Target, a reverse transcriptase zinc-binding domain-containing protein from the sunflower Helianthus annuus (possibly one domain of it): MDMMCCLLCYENYDSHSHLFFECKFSSQVWHMVRQKVGMDTVQPIWGDIVDWLSARVRSKTAANLVTRIAVAATAYVIWQERNARLFKNQLRPPEVISASIFQLIRYKLMGMKLKNTAGV

Starting design, a 92-residue minibinder: QELKINFSPEKIQKIGDKGFKKAFDVIINEEEDEDEEIEIEEEDDEELVISLLVKAVKNKKKAPELMAKLRSISGDQLSPLFAPFMVLVPKN

Folding the sequences together gives this model.
Amino acid sequence: MDMMCCLLCYENYDSHSHLFFECKFSSQVWHMVRQKVGMDTVQPIWGDIVDWLSARVRSKTAANLVTRIAVAATAYVIWQERNARLFKNQLRPPEVISASIFQLIRYKLMGMKLKNTAGV
Amino acid sequence: QELKINFSPEKIQKIGDKGFKKAFDVIINEEEDEDEEIEIEEEDDEELVISLLVKAVKNKKKAPELMAKLRSISGDQLSPLFAPFMVLVPKN
Repeated sequence: MDMMCCLLCYENYDSHSHLFFECKFSSQVWHMVRQKVGMDTVQPIWGDIVDWLSARVRSKTAANLVTRIAVAATAYVIWQERNARLFKNQLRPPEVISASIFQLIRYKLMGMKLKNTAGV
Repeated sequence: QELKINFSPEKIQKIGDKGFKKAFDVIINEEEDEDEEIEIEEEDDEELVISLLVKAVKNKKKAPELMAKLRSISGDQLSPLFAPFMVLVPKN
């Protein structure tokens, strides 16, 4: 398989570390998400994000679950957009992608309220 | 020599969509199967990879072993898929 240019930014090779989050497109998306989930102080480097989340795995607070959901949702929706550009020739800007991520986060959080009383 | 399975872009997309949705449910429901035996019941390469990914999220003790098996099967073809699942598989 030949190395492919990143379909999100067209400025570098498609790789895991580029996609999450060295890429100009994906970094813009992550910037919008991290502000709302309290991860502004975490470097936008996959390894640092994983380490930050791992240090908090023993604390099962709603806030810690939200950050895990947000990182996972961001990675998934960016991956999904890359594949949509590859296979369906559909292009969505970073703002639309971030909105989709927040919708997914809200959907998952509403599911969690079925397990707990109202609040938070 | 280890067997390497070639995954088409469409198959990679299906693996990601199905695997990620199942992994979300595992996390939301706080499912853990630390004592569960590794079952390989799938003949379909797609379902095999999905099963291994989901089990890695469920079983943190065996997660390194399961991720290594995935890399043995796929090489670097599925590296973009590992990102969502690695964040869901806590260390220790």

The site is a largely helical face of the target, which the binder meets mainly with helices 1 and 4. Helix 1 runs from target F87 past Y76 to I69, K108 and M112, while helix 4 lies against target W46, V71, A72, A75 and W79. All structures and binding outcomes here are computational predictions, and none has been measured. Each mutant is compared with the parent, meaning the best design up to that point, and every change is in the binder.

## Mutant 1: F24L

F24L, in helix 1, has a positive predicted effect and is carried forward. The phenylalanine lies against target A72, A73, L104 and K108. Leucine keeps L104 and K108 but trades the alanines for I69. Elsewhere, binder I12 picks up target W79 and binder P84 picks up Y76. A smaller, branched side chain may fit this hydrophobic patch more easily than a rigid ring, letting both helices settle.

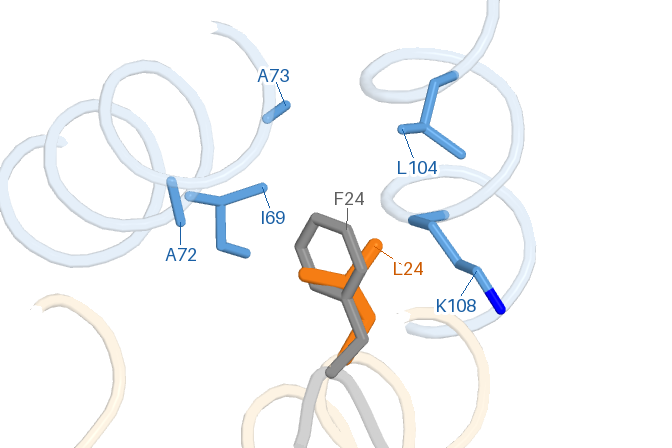
F24L beside target I69, A72, A73, L104 and K108, with the old side chain in gray, the new one in orange and target residues in blue. Throughout, dashed lines are the polar contacts of just the one model drawn; the text goes by what most predictions agree on, which may be fewer bonds.

## Mutant 2: A83S

With A83S in helix 4, the mutant ranks far worse. The alanine's methyl group rests against target F20 and W46, but with serine the complex cannot be modelled reliably. A hydroxyl among aromatic rings may be costly unless the surrounding fit offers it a partner, though there are no new contacts to test that idea.

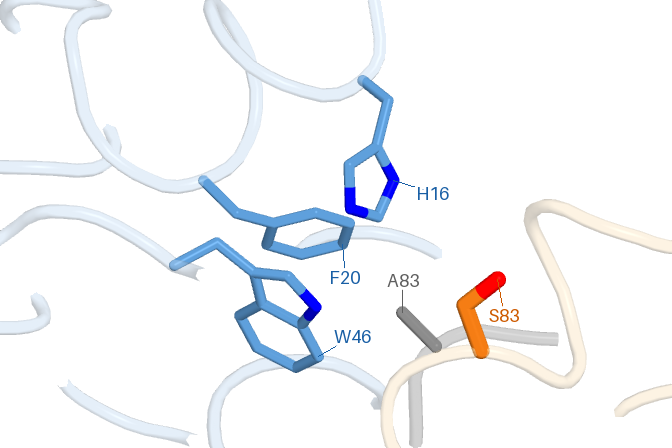
A83S laid onto the parent's pose, near target H16, F20 and W46.

## Mutant 3: F20S and P84E

Combining F20S in helix 1 with P84E in helix 4 makes predicted binding far weaker. In the parent, binder F20 covers target A72, A73 and Y76, and binder P84 meets A72, A75 and Y76. The mutant has no dependable bound structure. Removing a ring and adding a charge over the same nonpolar patch could each do harm, and their effects cannot be separated.

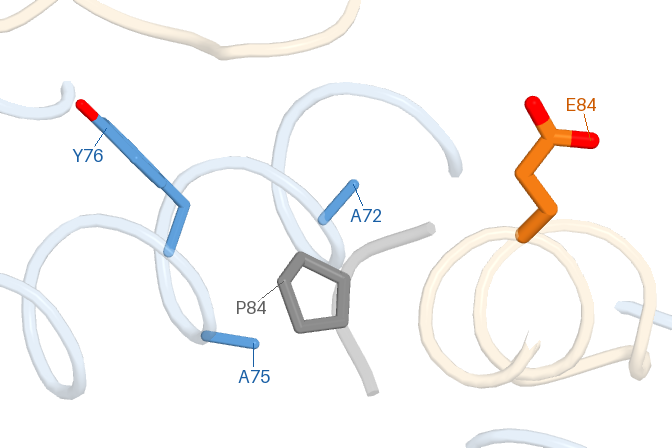
P84E laid onto the parent's pose, near target A72, A75 and Y76.

## Mutant 4: V87L

V87L, in helix 4, has a strongly negative predicted effect. Valine nestles among target W46, V71 and A72, whereas the leucine mutant finds no convincing placement. Both residues are hydrophobic, so shape is the likelier issue: as helix 4 sits in this parent, the longer side chain may be hard to accommodate.

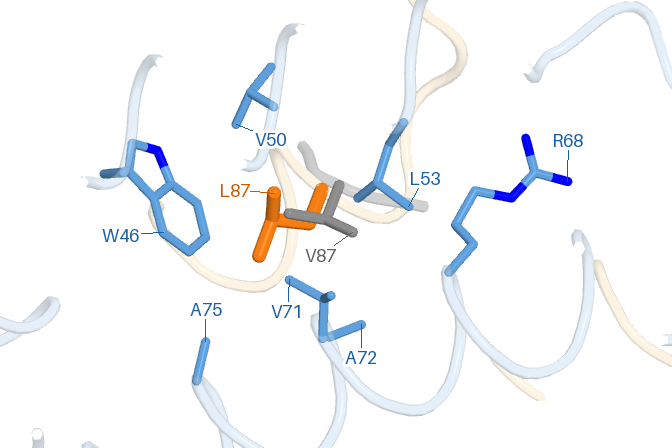
V87L laid onto the parent's pose, near target W46, V71 and A72.

## Mutant 5: I28H and K91H

The mutant with I28H in helix 1 and K91H in the loop after helix 4 ranks worse. Binder I28 spans target I69, K108 and M112, and histidine gives these up for G111. At position 91, a glancing contact with target S54 becomes packing against V57. Losing the isoleucine's nonpolar contacts is a plausible cause, although neither change is tested alone.

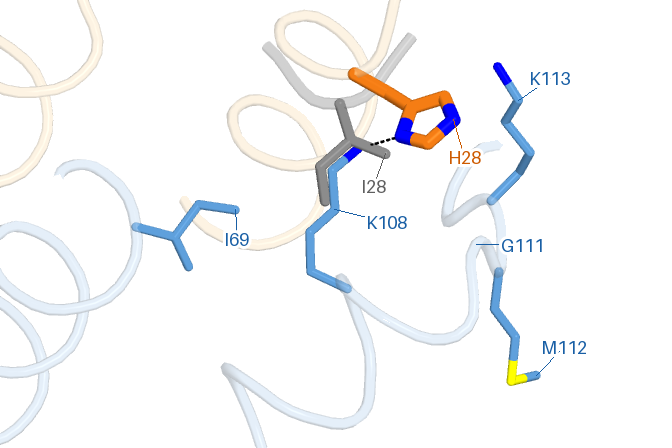
I28H with target I69, K108, G111 and M112.

## Mutant 6: Q13M and L24F

Predicted binding is much weaker with Q13M and L24F, both in helix 1. Binder Q13 hydrogen bonds to target N83; methionine cannot replace that bond and only grazes W79, N83 and F87. The restored phenylalanine touches target I69 and A72, without the leucine's hold on L104 and K108.

The binder also shifts, gaining some contacts but losing those from its I12 to target W79, P84 to Y76 and V87 to A72. Undoing F24L probably accounts for part of the drop, and the missing hydrogen bond may add to it.

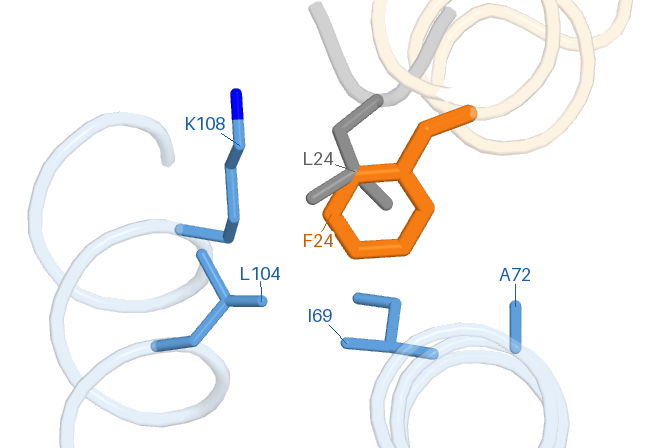
L24F with target I69, A72, L104 and K108.

## Mutant 7: L88V

L88V, in helix 4, ranks far below the parent. Leucine reaches target A72, and with valine no trustworthy complex emerges. Valine is shorter and branches next to the backbone, which suits a helix less well, so it may both fall short of the target and unsettle this segment.

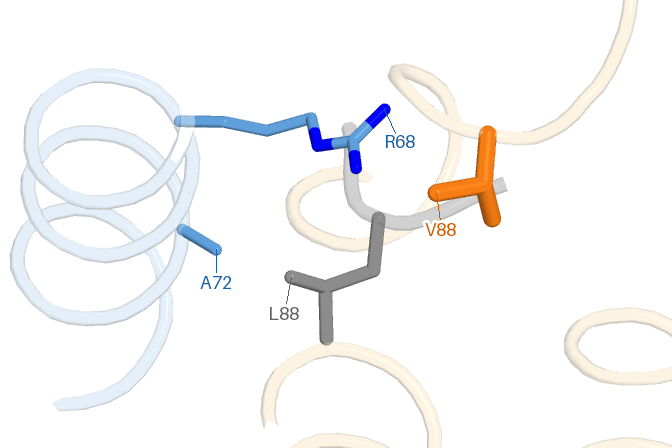
L88V laid onto the parent's pose, near target R68 and A72.

## Mutant 8: D25L

For D25L in helix 1, the predicted effect is strongly negative. The aspartate forms a salt bridge with target K108, which leucine cannot make, and the mutant's position on the target is uncertain. Binder L24 and I28 already lie against that lysine, so a partner for its charge appears more useful than another hydrophobic neighbour.

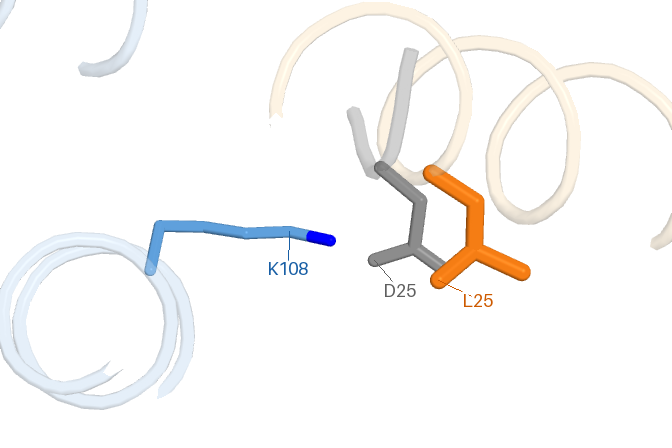
D25L beside target K108.

## Mutant 9: G16H and F20Y

G16H and F20Y together, both in helix 1, leave predicted binding far weaker. Binder G16 just brushes target Y76 and W79, while binder F20 sits over A72, A73 and Y76. No reliable arrangement is found for the mutant. Histidine may crowd the target's rings, or the tyrosine hydroxyl may be poorly suited to a nonpolar surface; either could be responsible.

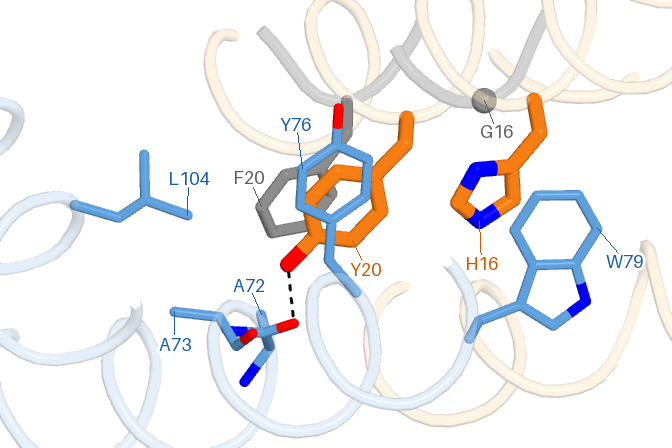
G16H and F20Y with target A72, A73, Y76, W79 and L104.

## Mutant 10: D17W

The D17W mutant, changed in helix 1, ranks much worse. The aspartate hydrogen bonds to target Y76 and Q80, and with tryptophan the model no longer places the binder with confidence. A bulky indole cannot accept hydrogen bonds as a carboxylate does, which suggests that this spot needs a compact polar group.

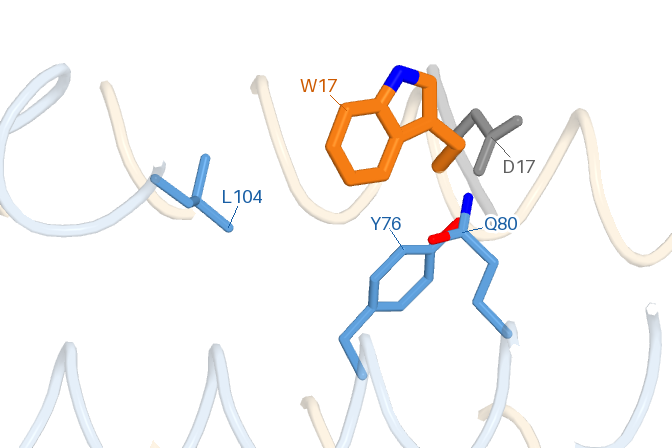
D17W with target Y76, Q80 and L104.

## Mutant 11: P84I

P84I, in helix 4, strengthens predicted binding and joins F24L in the parent. Proline touches target A72, A75 and Y76. Isoleucine lets go of A72, keeps the other two and extends to target F20 and W79. Nearby, binder P80 gains contacts with target H16, F20 and W79.

The larger hydrophobic side chain probably fills this aromatic hollow better, in keeping with the poor showing of the mutant that put glutamate here. Replacing proline also restores a backbone NH, which may change how the helix sits.

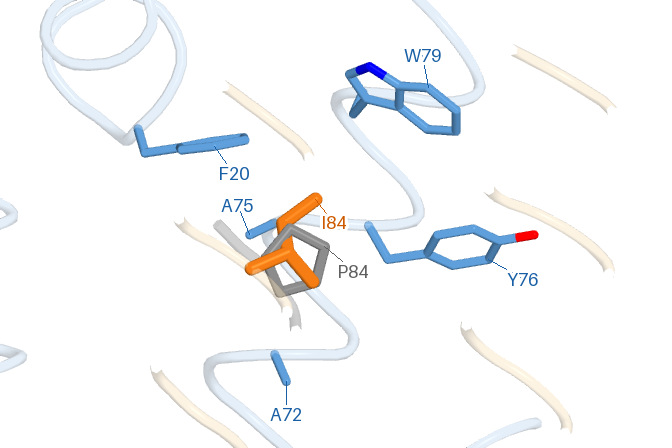
P84I with target F20, A72, A75, Y76 and W79.

## Mutant 12: A83S

A83S, now made in the I84 parent, leaves predicted binding about the same and is not kept. Alanine touches target W46; serine retains that contact and also meets target H16, forming a hydrogen bond. Binder Q13, I84 and P90 gain contacts with target F87, A72 and V57 respectively, while binder P80 loses H16.

The new bond may just repay the cost of burying a hydroxyl. This same change is very damaging in mutant 2, so its effect appears to depend on the neighbouring residue at 84.

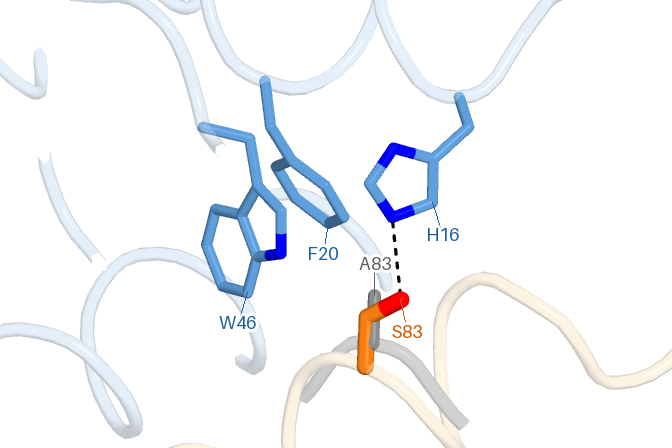
A83S with target H16, F20 and W46.

## Mutant 13: I5L

The predicted effect of I5L, in the loop before helix 1, is neutral, and the parent stays. Neither side chain makes a consistent contact with the target, and the only gain is a distant one, between binder A83 and target H16. Exchanging similar residues away from the interface would be expected to matter little.

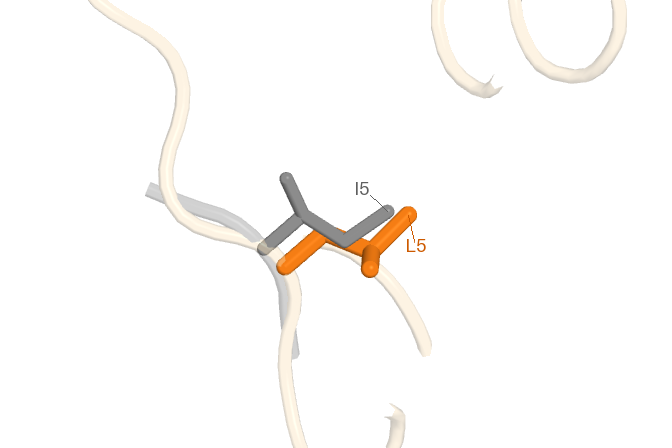
I5L, with no target residue close enough to be drawn.

## Mutant 14: P90K

P90K, in the loop after helix 4, ranks level with the parent and is not adopted. Proline skims target V57 and R68, and lysine skims only R68. The position seems peripheral enough in this parent to tolerate even a positive charge near an arginine.

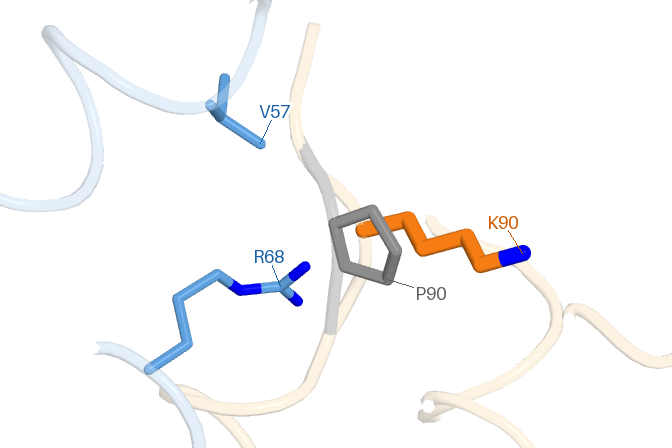
P90K near target V57 and R68.

## Mutant 15: G16R

With G16R in helix 1, predicted binding is far weaker. Glycine lies in light contact with target Y76 and W79, and the arginine mutant yields no credible complex. Together with mutant 9, which carries histidine here, this suggests that the helix passes too close to those rings for a large side chain. A light contact need not mean there is room to fill.

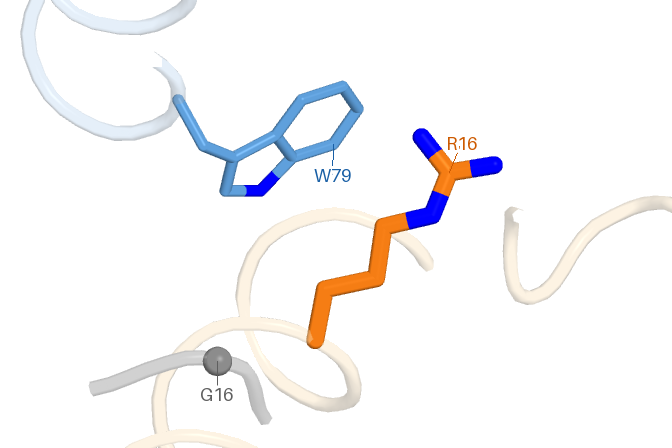
G16R beside target W79.

## Mutant 16: I27M

I27M, in helix 1, makes no clear difference to the ranking, so isoleucine stays. The contact moves from target L65 to R68. Hydrogen bonds appear between binder N29 and target K115 and, through backbone, between binder V87 and target R68, while binder A83 reaches H16. In exchange, binder F20 loses target A73 and binder L24 loses I69. The gains and losses may simply cancel.

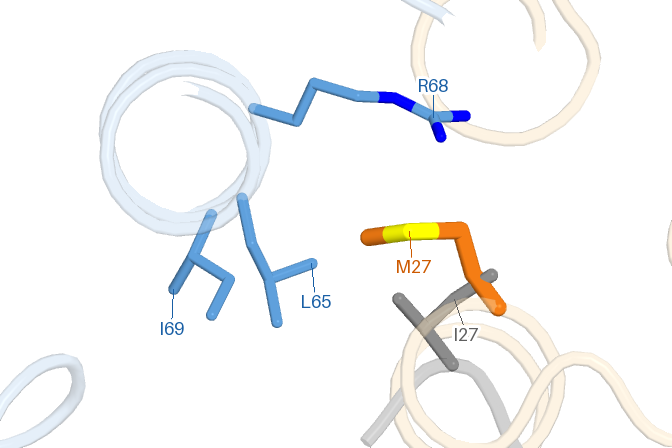
I27M with target L65, R68 and I69.

## Mutant 17: A83S and V87L

Made together in helix 4, A83S and V87L have a positive predicted effect, and both enter the parent. Serine keeps the alanine's contact with target W46 and hydrogen bonds to H16. Leucine meets the same residues as valine: target W46, V71 and A72. In helix 1, binder P9 gains a backbone hydrogen bond to target N83, and binder Q13 bonds to the backbone of Q80 and rests against F87. Binder P80 loses target H16, F20 and W79.

Since A83S alone is neutral in mutant 12, adding leucine appears to make the difference, perhaps by filling its pocket more fully. Yet V87L is very damaging in mutant 4. I84, S83 or both may seat the helix so that leucine fits.

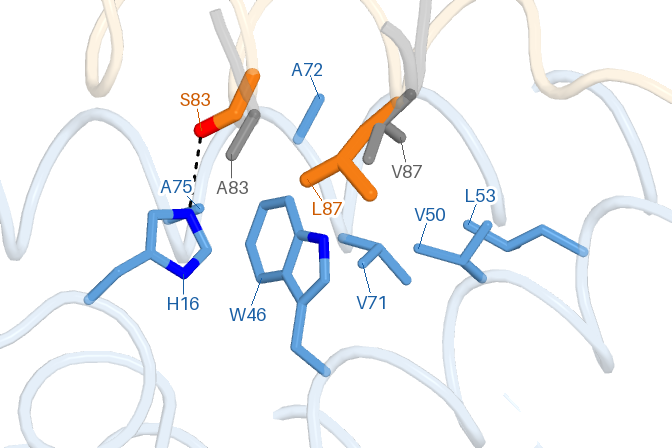
A83S and V87L with target H16, W46, V71 and A72.

## Mutant 18: I28T and L87M

Pairing I28T in helix 1 with L87M in helix 4 gives a much worse ranking. Threonine still meets target I69, K108 and M112, though it is smaller and more polar than isoleucine. Methionine leaves the leucine's pocket of target W46, V71 and A72 for L53.

The binder moves, and hydrogen bonds involving backbone are lost between its P9 and target N83, Q13 and Q80, and D17 and Y76. New contacts from binder Q13 and F20 apparently do not compensate. The vacated pocket is a likely culprit, but threonine may contribute.

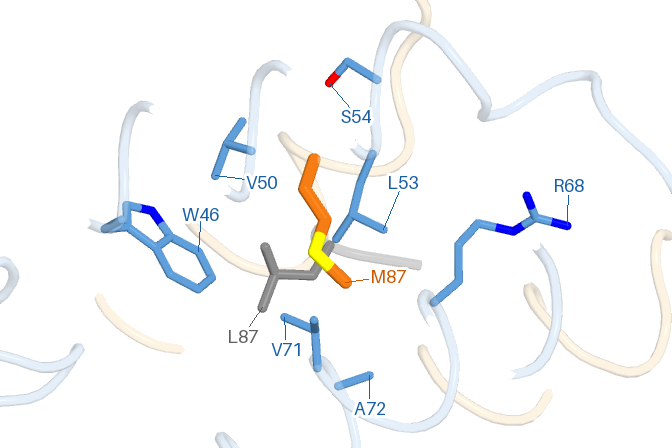
L87M with target W46, L53, V71 and A72.

## Mutant 19: M86L and L87V

M86L with L87V, both in helix 4, weakens predicted binding greatly. Position 86 has no lasting target contact with either residue, and valine touches target W46, V71 and A72 just as leucine does. Binder P80 and I84 gain target W79 and A72, but helix 1 loosens: binder P9 loses its bond to target N83, and binder E10 and Q13 lose F87.

Returning to valine probably gives back the gain of mutant 17. The local contacts do not explain so large a drop, and M86L may also act through the binder's own packing.

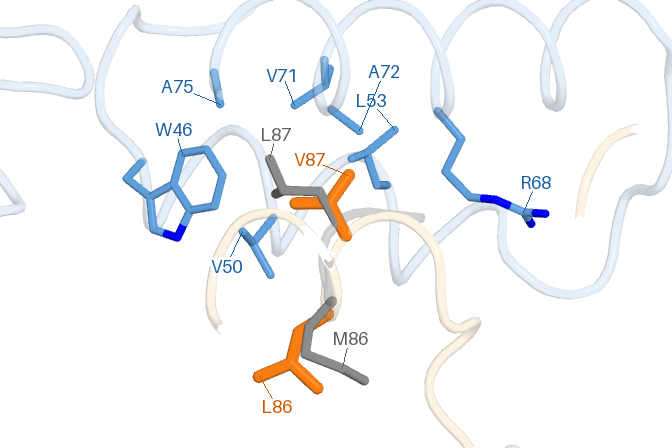
M86L and L87V with target W46, V71 and A72.

## The resulting design

Mutant 17 is the best design overall. It carries F24L, A83S, P84I and V87L, has a confidently predicted interface and ranks far better than the start.

Its sequence is: QELKINFSPEKIQKIGDKGFKKALDVIINEEEDEDEEIEIEEEDDEELVISLLVKAVKNKKKAPELMAKLRSISGDQLSPLFSIFMLLVPKN

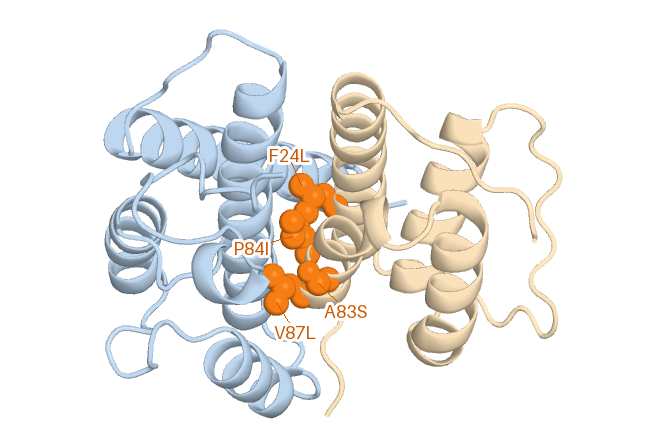
The final complex, with the target in pale blue, the binder in pale orange and the side chains that differ from the start as orange spheres.

## What this target wants

The predictions favor a hydrophobic core shared between two binder helices. On helix 1, that means F20 over target A72, A73 and Y76, leucine in preference to phenylalanine at 24, and I28 against target I69, K108 and M112. The support for F20 and I28 comes only from mutants with paired changes. On helix 4, they favor I84 among target F20, Y76 and W79, L87 against target W46, V71 and A72, and the full reach of L88. Leucine at 87 is favored only alongside I84 and S83, the serine hydrogen bonding to target H16, so these neighbours are best judged together.

Around the core, the predictions favor matched polar partners: binder D17 for target Y76 and Q80, binder D25 for target K108, and probably binder Q13 for target N83. They argue against replacing either aspartate with a hydrophobic residue, putting bulk at binder G16, shortening L88, and probably adding polar or charged groups at 20, 28 or 84. Binder positions 5, 27 and 90 tolerate the changes tried, with no predicted gain.